User: The target is the UPF0225 protein PSPTO_4127 from Pseudomonas syringae pv. tomato. How does this starting minibinder sit on it?

Target: MSSAICPCGSGDLLLACCGHYHAGQPAPCAEKLMRSRYSAYVLGLTDYLVQTTLPVQQAALDREAIAQWSAQSTWLGLEVESAEVLGGKPEHAFVTFTARWHDGNGEHSHKERSSFVQNQGHWYFIDSTVPLKAGRNDGCPCGSEQKFKKCCSAYVI

Starting design: NRRLRRIKARMDRYNERFLRAPSEESARRALEKLDELYRRVERVERENPSAAREAINIKNLAFLYMWVARQYLLEVAAQQ

Predicted structure:
Amino acid sequence: MSSAICPCGSGDLLLACCGHYHAGQPAPCAEKLMRSRYSAYVLGLTDYLVQTTLPVQQAALDREAIAQWSAQSTWLGLEVESAEVLGGKPEHAFVTFTARWHDGNGEHSHKERSSFVQNQGHWYFIDSTVPLKAGRNDGCPCGSEQKFKKCCSAYVI
Amino acid sequence: NRRLRRIKARMDRYNERFLRAPSEESARRALEKLDELYRRVERVERENPSAAREAINIKNLAFLYMWVARQYLLEVAAQQ
């Protein structure tokens, strides 16, 4: 009763679950990062959502829109369907999930297969709505030592 | 940053006090103090741009602690 269950659907207490990552501990895998981002929407942690997006994309994020969507929604739950860890350097992953929420326009359900990349011990969400501007043979914008065509270009959505 | 670490320690203490002895009084006190400390972190952040990442982590922590206290108050209100 005196402690809150994590909104991410893990069944653990928030402070023993996603709260660790919100407070600065790196998420150990893409699924845990994704869960922590969902709970960040529930809690209104806009800085965390920006901070965990691929660094080159962060300046293009609409912080006000993120905060507004977070605050205007009643979050109804998260279901993680799968997490696919892809080989290579840097590591990439896909997480497929369904998020549900309610707002002034009714109940919504959104299924998404989101892309993630790990760089220097930190997993980042790759925002499909923010273009990665690089030529095929340019260094990848994610900061890896790989050419874009062999790295994040496979996740261009 | 030394000021940010001191603020975080105070946030931790108010949260621990609330969790150890949950009540409407302790939850509301935690909310009040956490809000004050959050505003102090914002000030330190503005004055010290190089500490922005640490400041963000501490602001997130304040939101976490406040959210837990608010959930307690909502649960108590629902029992009435």

Expert: The structures are models, and every effect on binding described here comes from a computed assessment of the interface rather than an experiment.

The binder mainly uses its third helix. Its Leu64, Tyr65, Trp67 and Val68 cover a hydrophobic patch around target Leu14, Leu15 and Leu43, while its Phe63 meets target Leu45. Binder Asn60 hydrogen-bonds to the backbone of target His22, and binder Lys59 forms a salt bridge with target Asp47.

User: What happens with the binder replacements p.Phe63Asn, p.Trp67Phe and p.Gln79Trp?

Expert: Phe63 rests on target Leu45, Trp67 touches target Ala4, Pro7, Leu14 and Leu43, and Gln79 has no stable partner. This mutant ranks lower than the start, which remains the running best. Asn63 still meets target Leu45, Phe67 trades target Pro7 for Val42, and Trp79 stays unengaged. Less hydrophobic coverage may be responsible, but the replacements cannot be separated.

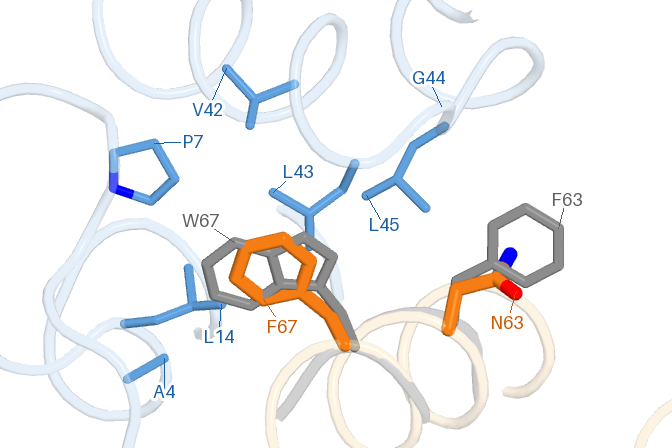
Binder p.Trp67Phe and p.Phe63Asn near target Pro7, Leu43 and Leu45, with old side chains gray, new ones orange and target residues blue. Throughout, dashed lines are the polar contacts of just the one model drawn; the discussion ignores those that don't recur across predictions.

User: What about p.Phe63Met alone?

Expert: This removes the ring lying against target Leu45. The mutant is a far better predicted binder and becomes the running best. Met63 keeps the same partner, while binder Gln71 leaves target Ala4. The contacts do not explain the gain, though a flexible chain may fit here more easily than a rigid ring.

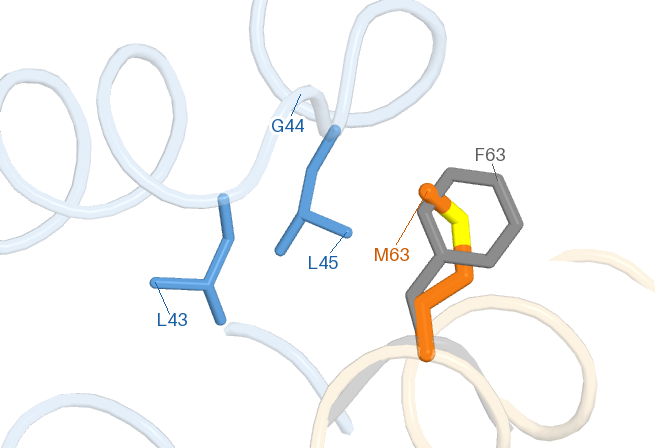
Binder p.Phe63Met beside target Leu43, Gly44 and Leu45.

User: And p.Lys59Asn, p.Met63Ile, p.Leu64Ile and p.Glu75Leu together?

Expert: Lys59 pairs with target Asp47, Met63 meets target Leu45, and Glu75 hydrogen-bonds to target Ser3. Leu64 spans target Leu14, Leu15, Gly19, His22 and Leu43. The mutant ranks about level with the running best and is set aside. Both polar links disappear, Ile63 keeps its partner, and Ile64 loses target Gly19 and Leu43. New contacts elsewhere, including binder Trp67 with target Val42, may compensate.

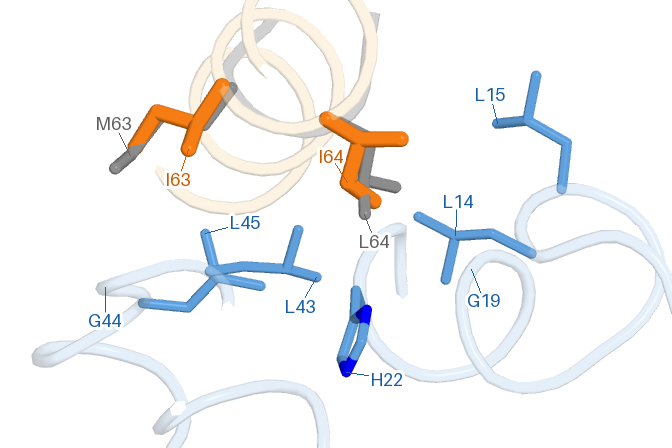
Binder p.Leu64Ile and p.Met63Ile near target Leu14, His22 and Leu45.

User: What does p.Gln79Ala do?

Expert: Gln79, near the end of the third helix, has no lasting target contact. Predicted affinity is essentially unchanged, so glutamine stays. Ala79 is equally unengaged, which probably explains the tolerance, although the salt bridge to target Asp47 drops out elsewhere.

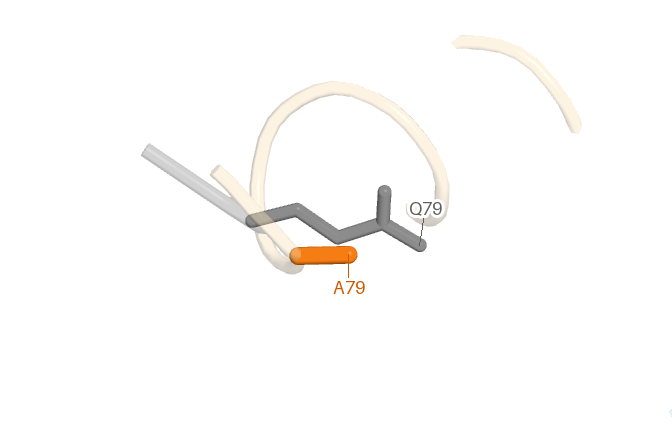
Binder p.Gln79Ala, with no target residue close enough to draw.

User: How about p.Asn15Met, p.Leu64His and p.Gln71His?

Expert: Asn15, in the binder's first helix, grazes target Leu15. Leu64 sits in the central hydrophobic patch, and Gln71 touches target Ser3. This mutant scores far below the running best. It cannot be placed reliably on the target, so its contacts are unknown. Burying a polar histidine among the target's leucines is a plausible cause, but that replacement is not isolated.

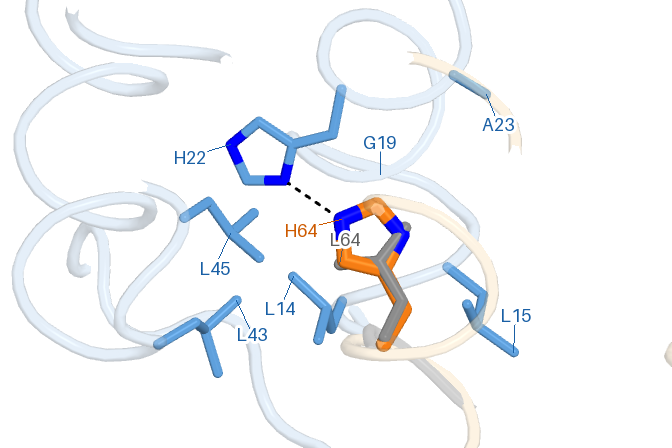
Binder p.Leu64His among target Leu14, Leu15, His22 and Leu43.

User: What follows from p.Trp67Tyr?

Expert: Trp67 lies against target Pro7, Leu14 and Leu43. The mutant is a comparable predicted binder and is not carried forward. Tyr67 keeps both leucines and exchanges target Pro7 for Ala4, suggesting that either ring can cover this surface.

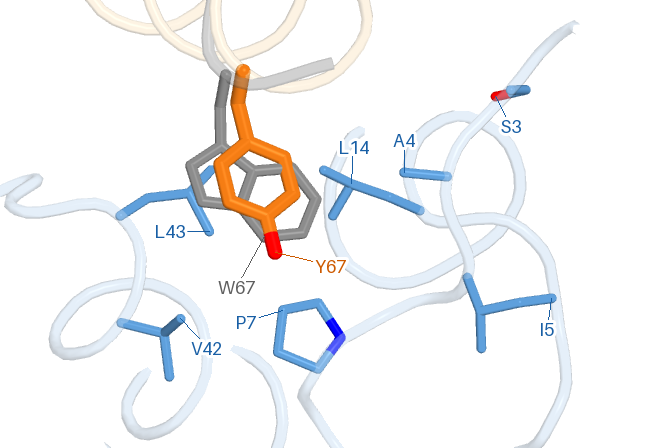
Binder p.Trp67Tyr near target Ala4, Pro7, Leu14 and Leu43.

User: And p.Val68Phe?

Expert: Val68 touches target Ala4 and Leu15. The replacement is expected to reduce affinity sharply, so valine stays. Phe68 reaches target Leu14 and Leu15, but binder Leu64 loses target Leu14, Gly19 and His22. The bulky ring probably crowds the patch and disrupts packing one helical turn away.

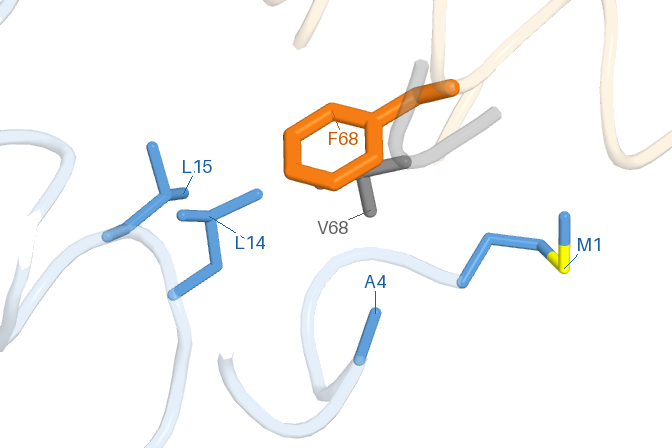
Binder p.Val68Phe beside target Ala4, Leu14 and Leu15.

User: What about p.Lys8Arg, p.Asn15Ile and p.Trp67Tyr?

Expert: In the first helix, Lys8 has no stable partner and Asn15 only brushes target Leu15. Trp67 covers target Pro7, Leu14 and Leu43. This mutant ranks higher, and all three replacements enter the running best.

Tyr67 holds both leucines, while neither Arg8 nor Ile15 steadily engages the target. Binder Asn57 gains a hydrogen bond to target Gln51, and binder Asn60 meets target Tyr48 but loses its bond to target His22. Since tyrosine alone makes little difference, the first-helix replacements may help indirectly or in combination with it.

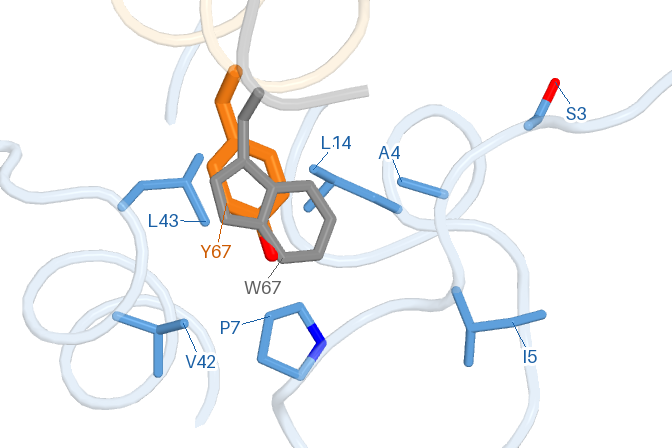
Binder p.Trp67Tyr with target Pro7, Leu14 and Leu43.

User: What if p.Tyr67Trp now restores tryptophan?

Expert: Tyr67 rests on target Leu14 and Leu43. The mutant scores about the same as the running best, which keeps tyrosine. Trp67 touches the same pair, again suggesting that these rings are largely interchangeable.

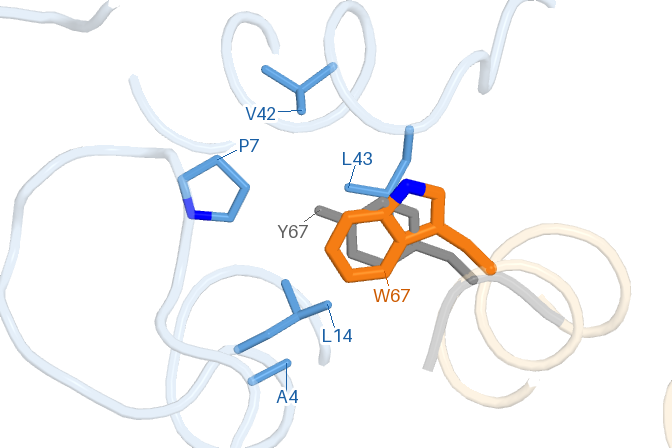
Binder p.Tyr67Trp beside target Leu14 and Leu43.

User: How does p.Tyr14Glu fare?

Expert: Tyr14, in the binder's first helix, makes no persistent target contact. Little change in affinity is expected, and the running best stands. Glu14 also lacks a partner, so its charge probably lies too far from the interface to matter.

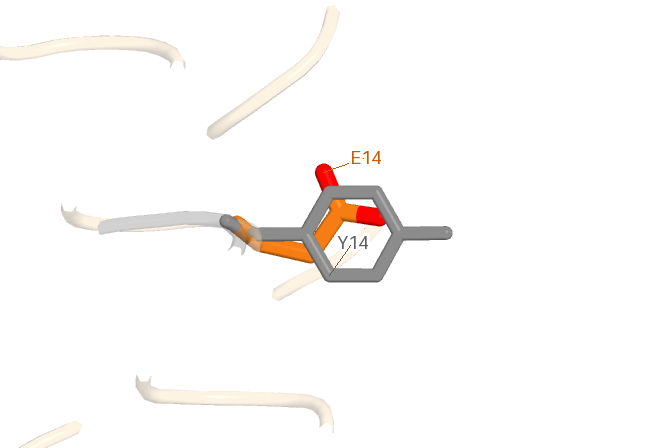
Binder p.Tyr14Glu, with no target residue near enough to show.

User: And p.Ile56Gln, p.Tyr67Met and p.Glu75His?

Expert: Ile56 leans on target Asp47, Tyr67 covers target Leu14 and Leu43, and Glu75 currently has no stable partner. The mutant is a far poorer predicted binder and is dropped. There is no dependable bound arrangement from which to read contacts. Losing both the ring at 67 and the hydrophobic chain at 56 may remove too much packing, though their shares are unknown.

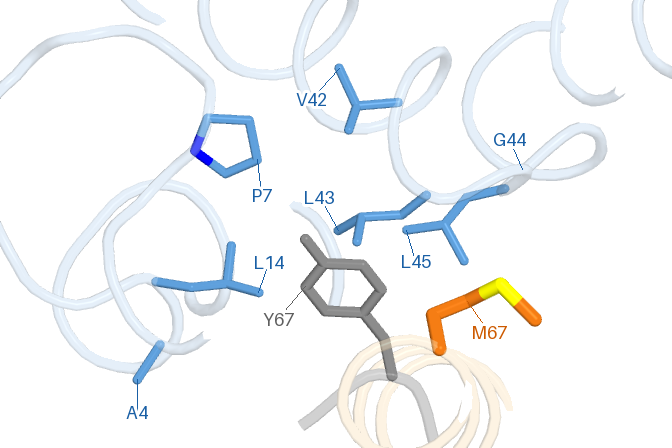
Binder p.Tyr67Met near target Leu14, Val42 and Leu43.

User: What comes of p.Leu19Met, p.Tyr67Trp and p.Gln71Glu?

Expert: Leu19, in the first helix, skims target Met1 and Leu15. Tyr67 meets target Leu14 and Leu43, and Gln71 touches target Ala4. This combination ranks lower than the running best. Met19 reaches target Ser2, Trp67 adds target Ala4, and Glu71 loses steady contact. Because tryptophan alone is neutral, suspicion falls on Met19, the new charge at 71, or the combination.

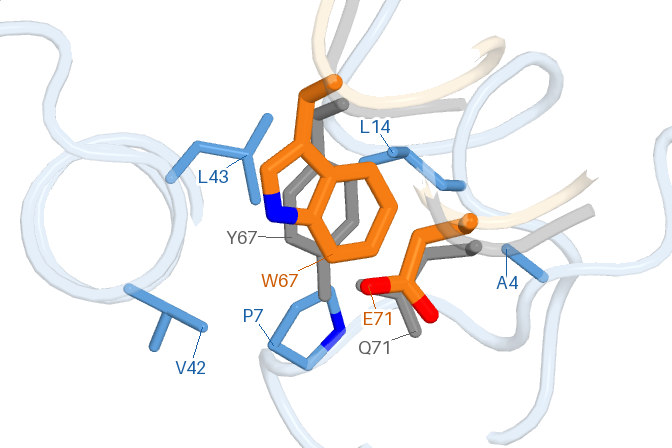
Binder p.Tyr67Trp and p.Gln71Glu near target Ala4, Leu14 and Leu43.

User: What about p.Tyr14Glu, p.Leu61Ala, p.Leu64Val and p.Leu74Lys?

Expert: Tyr14 and Leu74 have no stable partners, Leu61 grazes target Ala23, and Leu64 contacts target Leu14, Leu15 and Gly19. The mutant scores slightly above the running best and takes its place, with all four replacements.

Val64 meets target Leu14, His22 and Leu43, Ala61 still grazes target Ala23, and Glu14 and Lys74 stay unengaged. Binder Asn57 shifts onto target Ala23 and Gly24, losing its hydrogen bond, and the salt bridge to target Asp47 disappears. Smaller side chains may let the helix settle differently, but no single replacement earns the credit.

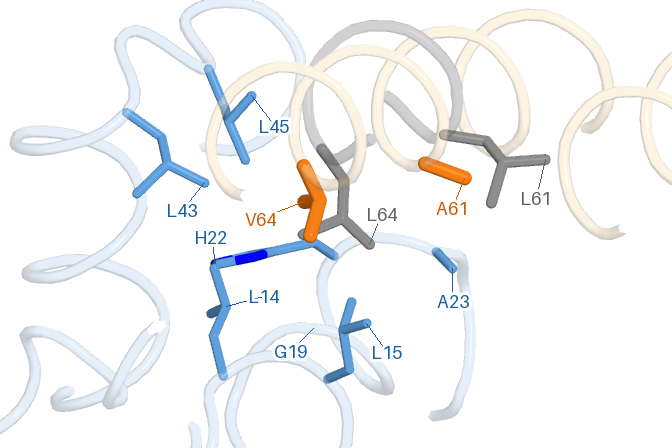
Binder p.Leu64Val and p.Leu61Ala near target Leu14, His22, Ala23 and Leu43.

User: And p.Phe18Glu, p.Arg53Leu, p.Val64Leu and p.Tyr67Ile?

Expert: Phe18 and Arg53 lightly touch target Ser2 and Gln51, respectively. Val64 meets target Leu14, His22 and Leu43, while Tyr67 spans target Ala4, Leu14, Val42 and Leu43. Together the replacements are expected to reduce affinity greatly, and none is kept.

Glu18 has no stable partner, Leu53 rests on target Gln51, and Leu64 still occupies the central patch. Ile67, however, retains only target Leu43. A short, branched chain probably cannot cover what the ring does, although the other replacements may contribute.

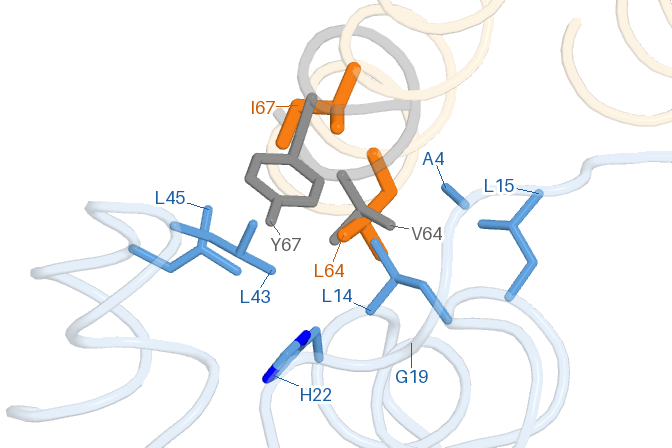
Binder p.Val64Leu and p.Tyr67Ile near target Leu14, Leu15, His22 and Leu43.

User: How do p.Ile56Arg, p.Asn57Val, p.Met63Lys and p.Tyr67Trp fare?

Expert: Ile56 touches target Asp47 and Gln51, Asn57 meets target Ala23 and Gly24, and Met63 rests on target Leu45. Tyr67 covers the surface around target Leu14 and Leu43. The mutant is a poorer predicted binder, so the running best holds.

Arg56 keeps only target Asp47, without a salt bridge, and Val57 makes only glancing contacts. Lys63 retains target Leu45, while Trp67 meets target Pro7, Leu14 and Leu43. Binder Asn60 switches its hydrogen bond from target His22 to Gln51. Looser packing at 56 and 57 is one possible cause.

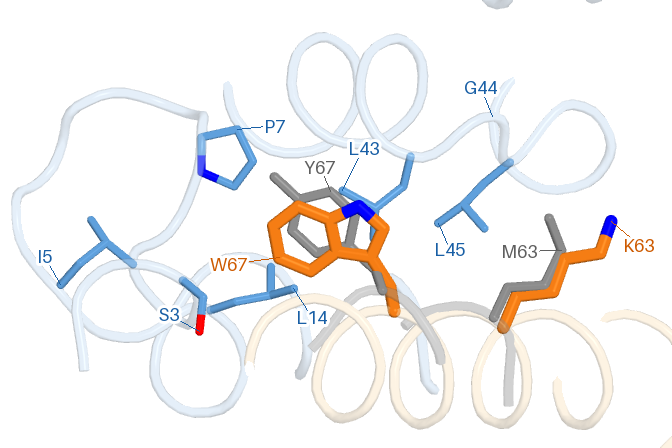
Binder p.Tyr67Trp and p.Met63Lys near target Pro7, Leu43 and Leu45.

User: What does p.Met63Arg do?

Expert: Met63 lies against target Leu45. The mutant ranks about equal to the running best, and methionine stays. Arg63 preserves that contact and hydrogen-bonds to the backbone of target Gly44. Its long hydrocarbon stem probably stands in for methionine, while the new bond may only repay the cost of shedding water.

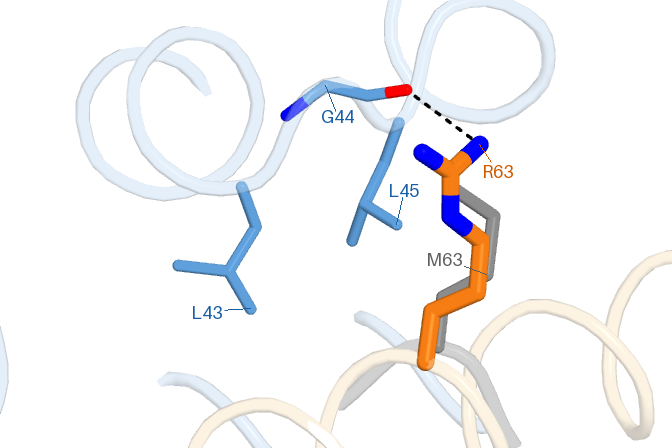
Binder p.Met63Arg beside target Gly44 and Leu45.

User: Which design is best overall, and what does this target want?

Expert: The best carries p.Lys8Arg, p.Tyr14Glu, p.Asn15Ile, p.Leu61Ala, p.Phe63Met, p.Leu64Val, p.Trp67Tyr and p.Leu74Lys. It is a far better predicted binder than the start, with a confidently modelled interface.

Final design: NRRLRRIRARMDREIERFLRAPSEESARRALEKLDELYRRVERVERENPSAAREAINIKNAAMVYMYVARQYLKEVAAQQ

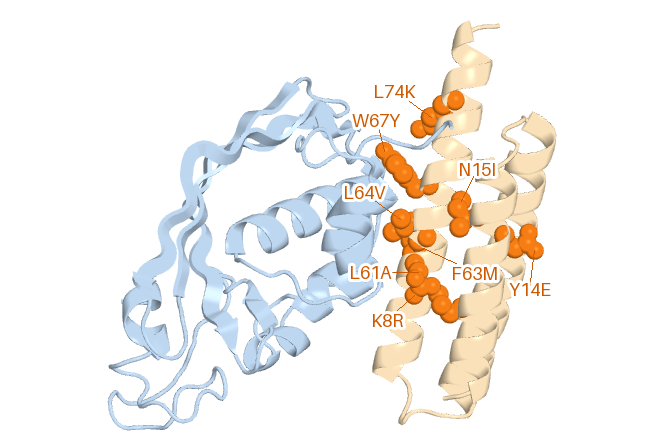
The whole final complex, with the target pale blue, the binder pale orange and side chains that differ from the start as orange spheres.

The predictions favor a helix with a closely fitted hydrophobic face over target Leu14, Leu15, Leu43 and Leu45. On the binder, that means an aliphatic residue such as valine or leucine at 64, tyrosine or tryptophan at 67, and compact valine at 68. At 63, methionine in place of phenylalanine gives the clearest single gain, and similarly flexible arginine does about as well.

Around this core, binder Ile56 and Asn57 supply packing and Asn60 bonds to the backbone of target His22, while the salt bridge to target Asp47 appears dispensable. The predictions argue most directly against phenylalanine at binder positions 63 and 68. Less certainly, because the evidence comes from combined replacements, they disfavor histidine at 64, polar residues at 56 and losing the aromatic ring at 67.